The target is Immunity protein 35 from Flavobacteriales, and the binder is a nanobody. The site combines one face of a helix near the target's N-terminus with a short strand and the surrounding loops, including the C-terminal tail.

Target sequence: MLTEQQVIEIAEKYVKKRSAKSKYDLVILDNEAIKKPYGIIFFYNTKKYNDTRNDDDNTLLGNAPFLLENKTGNIVVFGTSKSEEYYIQEYEAGRFTNILGLNSSLE

Starting nanobody: QLQLVESGGGLVQAGGSMRLSCAASGTIEDYTMGWHRQAPGKQRELVAKIFVTATDYDDSVKGRFTISRDNTKNTVYLQMNSLKVEDTAVYYCAARDVFLGEEDYWGQGTQVTVSS

Co-folded model of the target and the binder:
Amino acid sequence: MLTEQQVIEIAEKYVKKRSAKSKYDLVILDNEAIKKPYGIIFFYNTKKYNDTRNDDDNTLLGNAPFLLENKTGNIVVFGTSKSEEYYIQEYEAGRFTNILGLNSSLE
Amino acid sequence: QLQLVESGGGLVQAGGSMRLSCAASGTIEDYTMGWHRQAPGKQRELVAKIFVTATDYDDSVKGRFTISRDNTKNTVYLQMNSLKVEDTAVYYCAARDVFLGEEDYWGQGTQVTVSS
Repeated sequence: MLTEQQVIEIAEKYVKKRSAKSKYDLVILDNEAIKKPYGIIFFYNTKKYNDTRNDDDNTLLGNAPFLLENKTGNIVVFGTSKSEEYYIQEYEAGRFTNILGLNSSLE
Repeated sequence: QLQLVESGGGLVQAGGSMRLSCAASGTIEDYTMGWHRQAPGKQRELVAKIFVTATDYDDSVKGRFTISRDNTKNTVYLQMNSLKVEDTAVYYCAARDVFLGEEDYWGQGTQVTVSS
């Protein structure tokens, strides 16, 4: 089981890697994370938006929230077309398939 | 392109121990590393995986097998204790970049044979 600090550090590394592949300086949004018994759901955007919280700076597309599972370190990428509540419900029901970690279904 | 090479397999008596090693051609810090096995006539199955300090094991090996990693040597280990005839299989090392999620990398496999 990963500690909360390890979960946060992995999430920051994920966002840093996505930032490096884009033209944007991306950061995890302060105070937006949702803690669950199975991990933490993170939100990210540009550093400018995080610093200003001005709706005019909220221009990023495709910045889907993601869950970092504390048992495995798997990253589960949600979508942007529905609410985060919708995706949380789908994950908890076992209907979610967008997982980036190594798993038992490798065949 | 990460390359994985397993070693340490061979013949062992039931109840014995064996340690498998998996040497990677590059840094493994950002990867979930795992051991899979395939017995004759069966599908390949996950045995153990590790990312950072998070480990997971198939129920059939819990308490007997231990996965570990040494990031400074780019090496993953599987310590197998209390071996059973049912553990006979080809054991494969596997890796997936946690952050990119693009492709799994596999070693060539090493045979483990447990005799009664």

Every structure and outcome here was computed, and none was measured. Residues are numbered sequentially along each chain, without an antibody numbering scheme.

In the starting model, the nanobody's CDR1 formed salt bridges with the target helix, E29 with K13 and D30 with K13 and K17. CDR2 lay against target L2, Q6, I10, T72 and G73. In CDR3, R96 held the backbone of target G101, V98 rested on target I75, and F99 sat among target I10, K13, Y14, K17 and I75. Each mutant was built on, and compared with, the best design so far, called the baseline.

## Mutant 1: E102D and D104G

The changes were E102D and D104G in CDR3, and the predicted effect was a looser hold on the target. Binder E102 had no stable partner, while D104 lay against target L106. Glycine removes that side chain and frees the backbone, either of which could have cost something, but the mutant could not be placed reliably and neither change was tested alone.

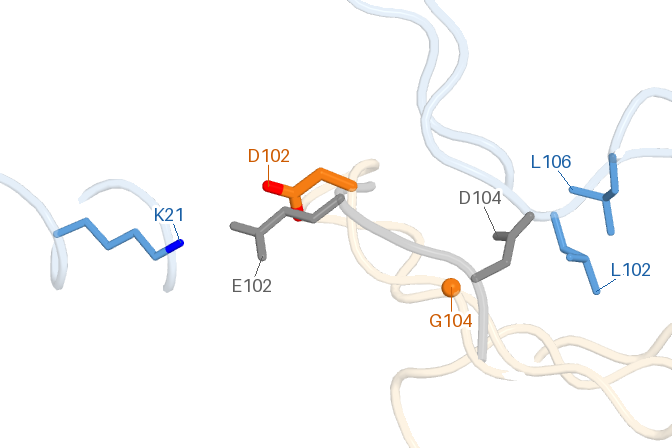
E102D and D104G, laid onto the earlier pose near target K21, L102 and L106, with old side chains gray, new ones orange and target residues blue. Here and below, any dashes link polar atoms that lie close in one sampled model; some don't hold up in repeat predictions, and the text doesn't count them.

## Mutant 2: V98I

V98I in CDR3 was predicted to weaken binding greatly. The valine had packed against I75 on the target strand, and with isoleucine no convincing complex emerged. Isoleucine is just one carbon larger, which suggests little room for extra branched bulk there.

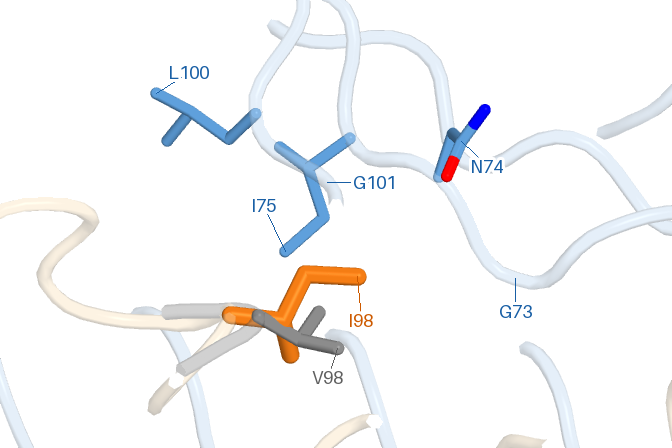
V98I beside target G73, N74, I75, L100 and G101.

## Mutant 3: F99I

Given F99I in CDR3, the nanobody was expected to bind far worse. The phenylalanine had spanned target I10, K13, Y14 and K17 on the helix and I75 on the strand, whereas the mutant's position was uncertain. Isoleucine is hydrophobic too, but probably lacks the reach and flat face to fill that space.

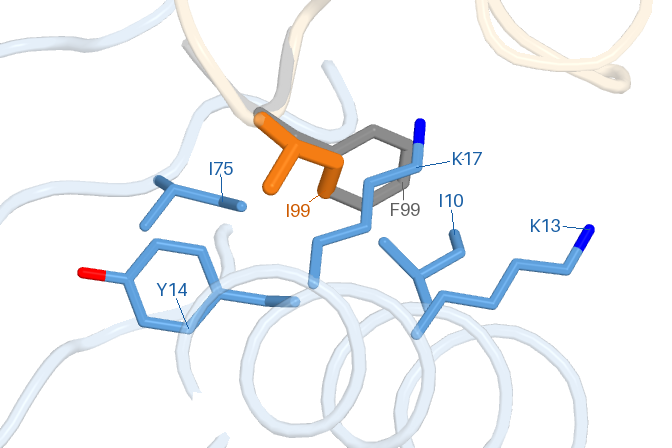
F99I among target I10, K13, Y14, K17 and I75.

## Mutant 4: E102N

In the modelled complex, the E102N mutant bound far more favorably than the starting design, and it became the baseline. This CDR3 glutamate had made no lasting contact, and the asparagine only grazed target L102, while binder K49 lost its packing against that leucine. The contacts do not explain so large a gain. Removing the charge may have altered the loop's preferred shape or its electrostatics.

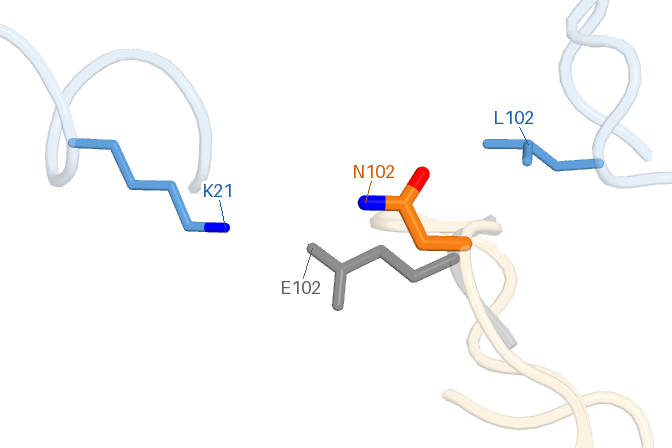
Binder E102N near target K21 and L102.

## Mutant 5: T32V and F99L

At first pass, T32V in CDR1 with F99L in CDR3 seemed to hurt predicted binding badly. Binder T32 had no persistent contact in this baseline, while F99 still lay between the target's helix and strand. The mutant gave no trustworthy pose. Given the F99I result, loss of the aromatic ring is the likelier cause, although T32V may have contributed.

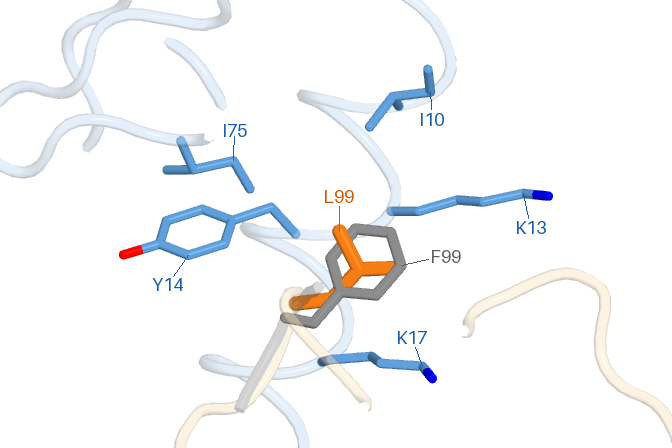
F99L with target I10, K13, Y14, K17 and I75.

## Mutant 6: V98I and G101N

The complex carrying V98I and G101N, both in CDR3, was computed to be much less tight than the baseline's. Binder V98 had touched target I75, and the binder's own G101 had no regular partner. Neither replacement could be located with confidence. V98I had already done poorly alone, so this said little about the glycine.

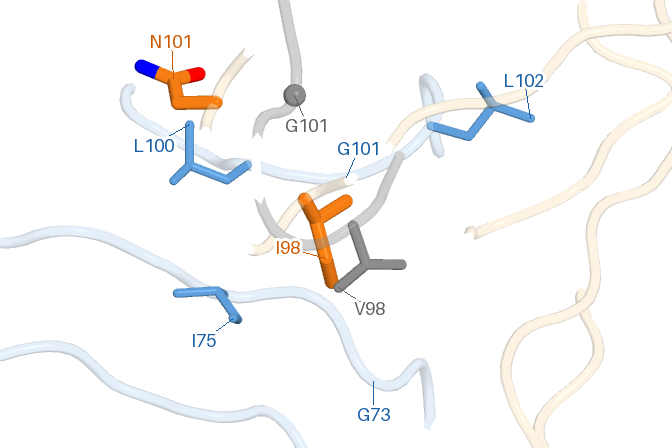
Binder V98I and G101N near target G73, I75, L100, G101 and L102.

## Mutant 7: D30Y

The change was D30Y in CDR1, and the modelled hold on the target became much looser. The aspartate had paired with target K13 and K17, and the tyrosine mutant found no well-defined binding position. A bulky, neutral ring cannot form those salt bridges, which plausibly accounts for the loss.

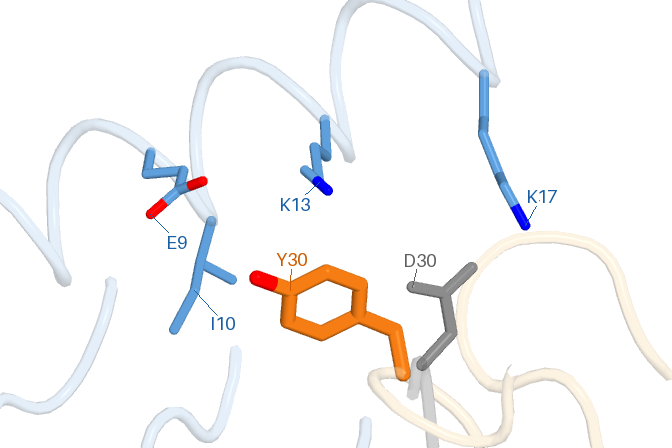
D30Y beside target E9, I10, K13 and K17.

## Mutant 8: V98I

V98I, now alone on the E102N baseline, sharply weakened predicted binding. Valine's packing against target I75 again gave way to an uncertain complex. The improvement further along CDR3 had apparently done nothing to accommodate isoleucine.

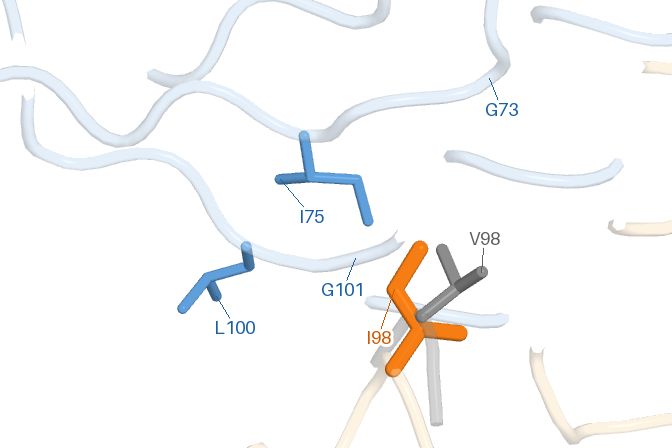
V98I with target G73, I75, L100 and G101.

## Mutant 9: M33T and T53D

With M33T in CDR1 and T53D in CDR2, the nanobody was expected to bind better, and both changes were carried forward. Binder M33 had made no steady contact, and T33 just brushed target L106. Binder D53 kept the hydrogen bond that threonine had made to target Q6. A carboxylate may be a better acceptor for the glutamine's amide, but the gain cannot be assigned to either change.

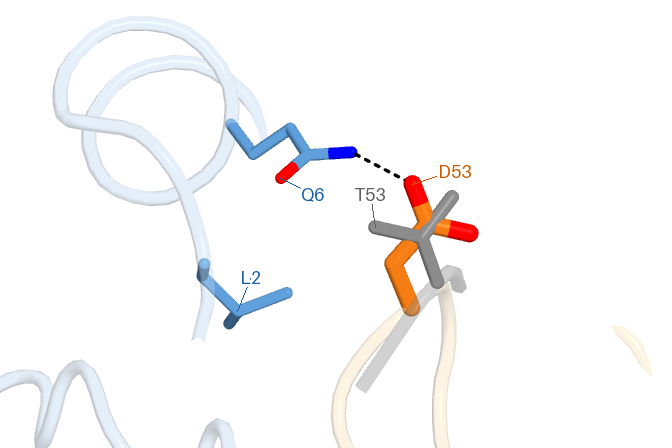
T53D next to target L2 and Q6.

## Mutant 10: T32L and D53L

Modelled with the target, the mutant with T32L in CDR1 and D53L in CDR2 bound far less favorably than the baseline. Binder T32 had by now come to rest on target L106, and leucine reached target L102 and S104 as well. Binder L53 gave up the bond to target Q6, packing instead against target M1, L2 and T72, with a hydrogen bond between its backbone and that of T72.

The nanobody also shifted. Its K49 engaged target L102, but its F51 left target I10 and its framework H36 lost the backbone hydrogen bond and packing it had acquired with target E107. The new contacts seem not to have repaid those displaced.

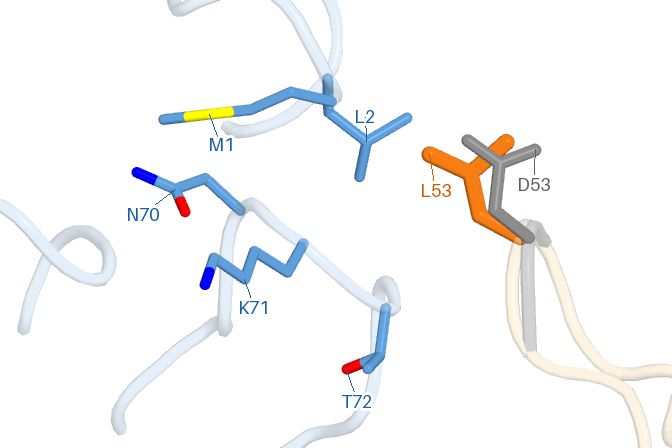
D53L near target M1, L2, N70, K71 and T72, with the old binder laid onto the new pose.

## Mutant 11: T32Y and T33V

On a quick reading of the prediction, T32Y with T33V in CDR1 seemed to hurt binding. Both threonines had touched target L106, T33 only faintly. The tyrosine hydrogen-bonded to the backbone of target G73 and I75 and packed against target G73, N74 and L102, while the valine had no stable partner. The pose moved, bringing binder L46 and K49 onto the target and separating binder H36 from target E107. As in the previous mutant, a larger residue 32 may have pushed the nanobody out of a better position.

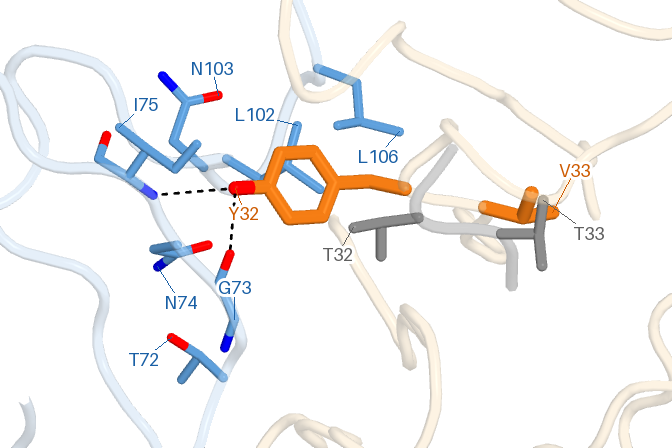
T32Y and T33V with target T72, G73, N74, I75, L102, N103 and L106.

## Mutant 12: A95L and V98I

The complex with A95L and V98I in CDR3 was predicted to be far less tight than the baseline's. Binder A95 had lightly touched target L106 and V98 had sat on target I75, but the mutant's placement was too doubtful to read new contacts. Isoleucine 98 could explain the result by itself, leaving the leucine's effect unknown.

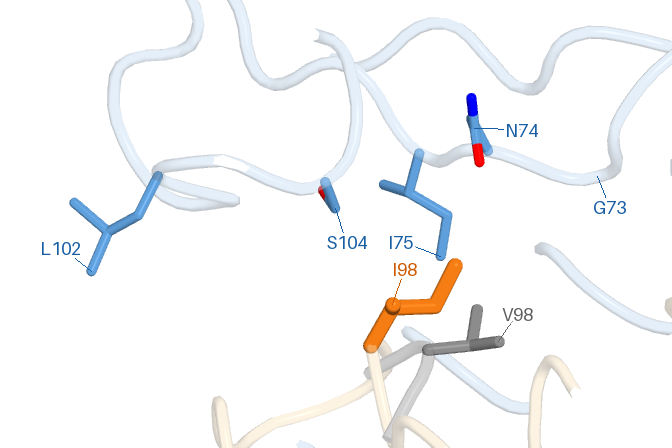
V98I near target G73, N74, I75, L102 and S104.

## Mutant 13: D30W

The change was D30W in CDR1, and the computed effect was a far looser hold. Tryptophan lay along target E9, I10 and K13, replacing the aspartate's salt bridges to K13 and K17. Binder D97 picked up target K17, but binder E29 lost its bridge to K13 and H36 let go of target E107. Aromatic packing appears to be a poor substitute for charge pairing on this part of the helix.

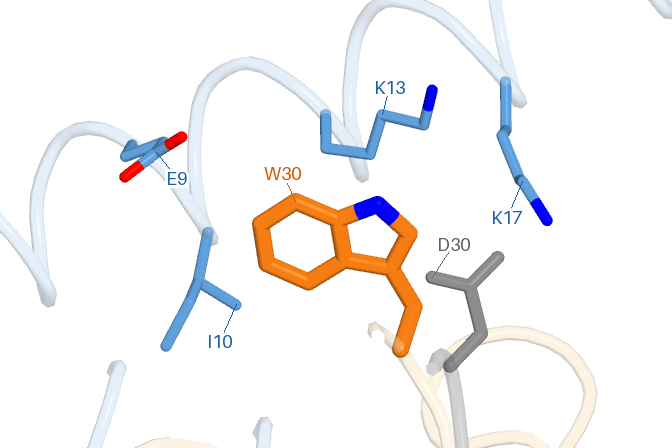
D30W against target E9, I10, K13 and K17.

## Mutant 14: D56N and V98N

D56N in CDR2 with V98N in CDR3 strengthened predicted binding, and this mutant became the baseline. Binder D56 had lacked a steady partner, whereas N56 hydrogen-bonded to the backbone of target K71. Binder N98 exchanged valine's packing on target I75 for a hydrogen bond to the backbone of target G73, and binder V52 gained contact with target I10.

Asparagine's amide can both donate and accept hydrogen bonds, which suits exposed backbone. At position 98 it may fit where isoleucine did not because it is flat, polar and unbranched at the beta carbon. Neither change was isolated, so the credit belongs to the pair.

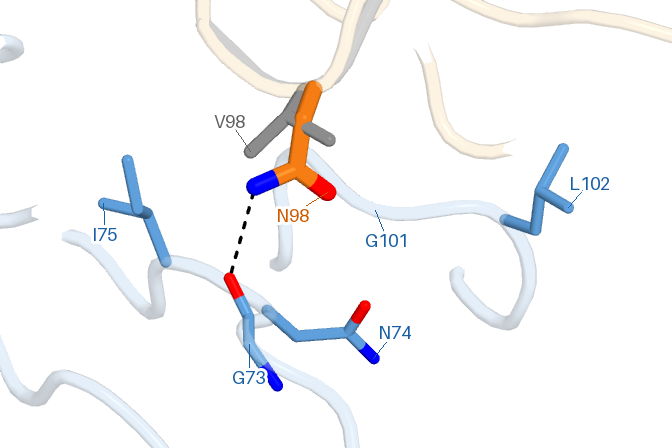
V98N beside target G73, N74, I75, G101 and L102.

## Mutant 15: D53R and R96S

Given D53R in CDR2 and R96S in CDR3, the nanobody was expected to bind much worse. Binder R53 merely leaned on target Q6, where aspartate had made a hydrogen bond. Binder R96 had bonded to target S104 and the backbone of target G101 while packing on L102, but serine only packed against G101 and L102. The pose shifted, breaking the contacts of binder N56 with target K71 and binder V52 with target I10. Lost hydrogen bonds in both loops probably contributed.

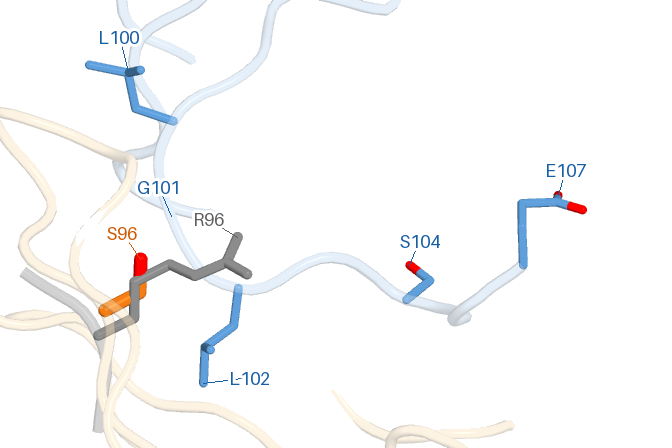
R96S with target L100, G101, L102, S104 and E107.

## Mutant 16: D30N

In the computed complex, the D30N mutant bound less favorably than the baseline. This CDR1 position's salt bridges to target K13 and K17 gave way to a hydrogen bond with K13. Binder V52 also left target I10, while framework L46 met target L106. Asparagine nearly matches aspartate in shape, so this is the cleanest evidence that the charge matters. The larger losses with tyrosine and tryptophan suggest a further penalty for bulk.

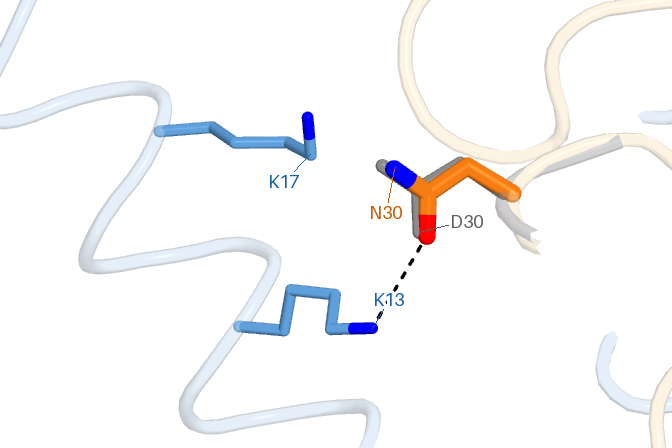
D30N facing target K13 and K17.

## Mutant 17: R96Y

At a glance, R96Y in CDR3 seemed to hurt predicted binding. Tyrosine hydrogen-bonded to target N74 and rested on target G101, but lost the arginine's bonds to the G101 backbone and S104, along with its packing on target L102. Arginine's flexible stem and hydrogen-bonding tip probably match this target loop better than a rigid ring does.

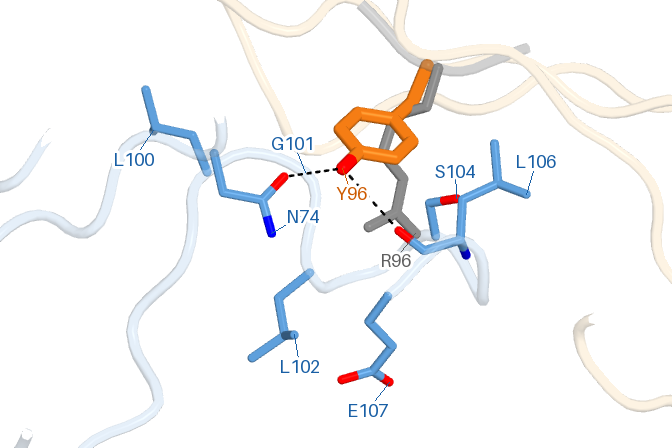
R96Y among target N74, L100, G101, L102, S104, L106 and E107.

## The resulting design

The best design overall was mutant 14, carrying M33T, T53D, D56N, V98N and E102N. It was predicted to bind far better than the starting nanobody, with a confidently modelled interface.

Final nanobody: QLQLVESGGGLVQAGGSMRLSCAASGTIEDYTTGWHRQAPGKQRELVAKIFVDATNYDDSVKGRFTISRDNTKNTVYLQMNSLKVEDTAVYYCAARDNFLGNEDYWGQGTQVTVSS

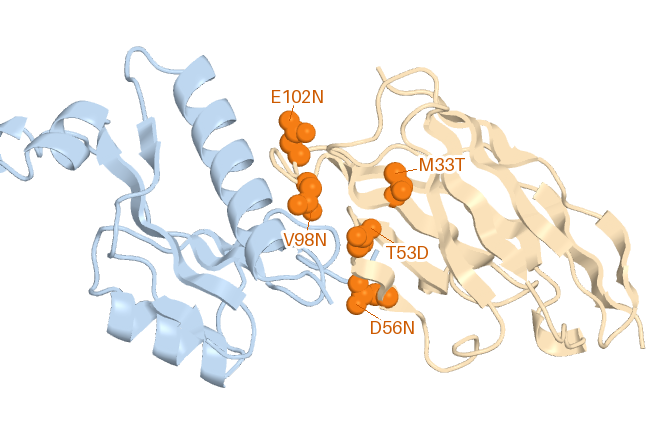
The whole final complex, with the target pale blue, the binder pale orange and the side chains that differ from the start as orange spheres.

## What the target wants

Against the target helix, the predictions favor phenylalanine at binder position 99, reaching across to target I75, and a small acidic residue at 30, working with binder E29 to meet target K13 and K17. Against the C-terminal loop, they favor arginine at binder 96. Single changes support the choices at 30, 96 and 99, as they do asparagine over glutamate at binder 102, whose large predicted benefit the contacts left unexplained.

With the weaker support of paired changes, the predictions favor compact polar side chains elsewhere: aspartate at binder 53 for target Q6, introduced with threonine at 33, and asparagines at 56 and 98 for the backbone of target K71 and G73. Binder F51, V52 and A54 supplied hydrophobic packing but were never varied.

The predictions disfavor isoleucine at binder 98, aliphatic replacements for F99, and neutral or bulky residues at 30. They also argue, more tentatively, against large side chains at 32 and 53, which came with shifted poses and weaker modelled binding even when they added contacts.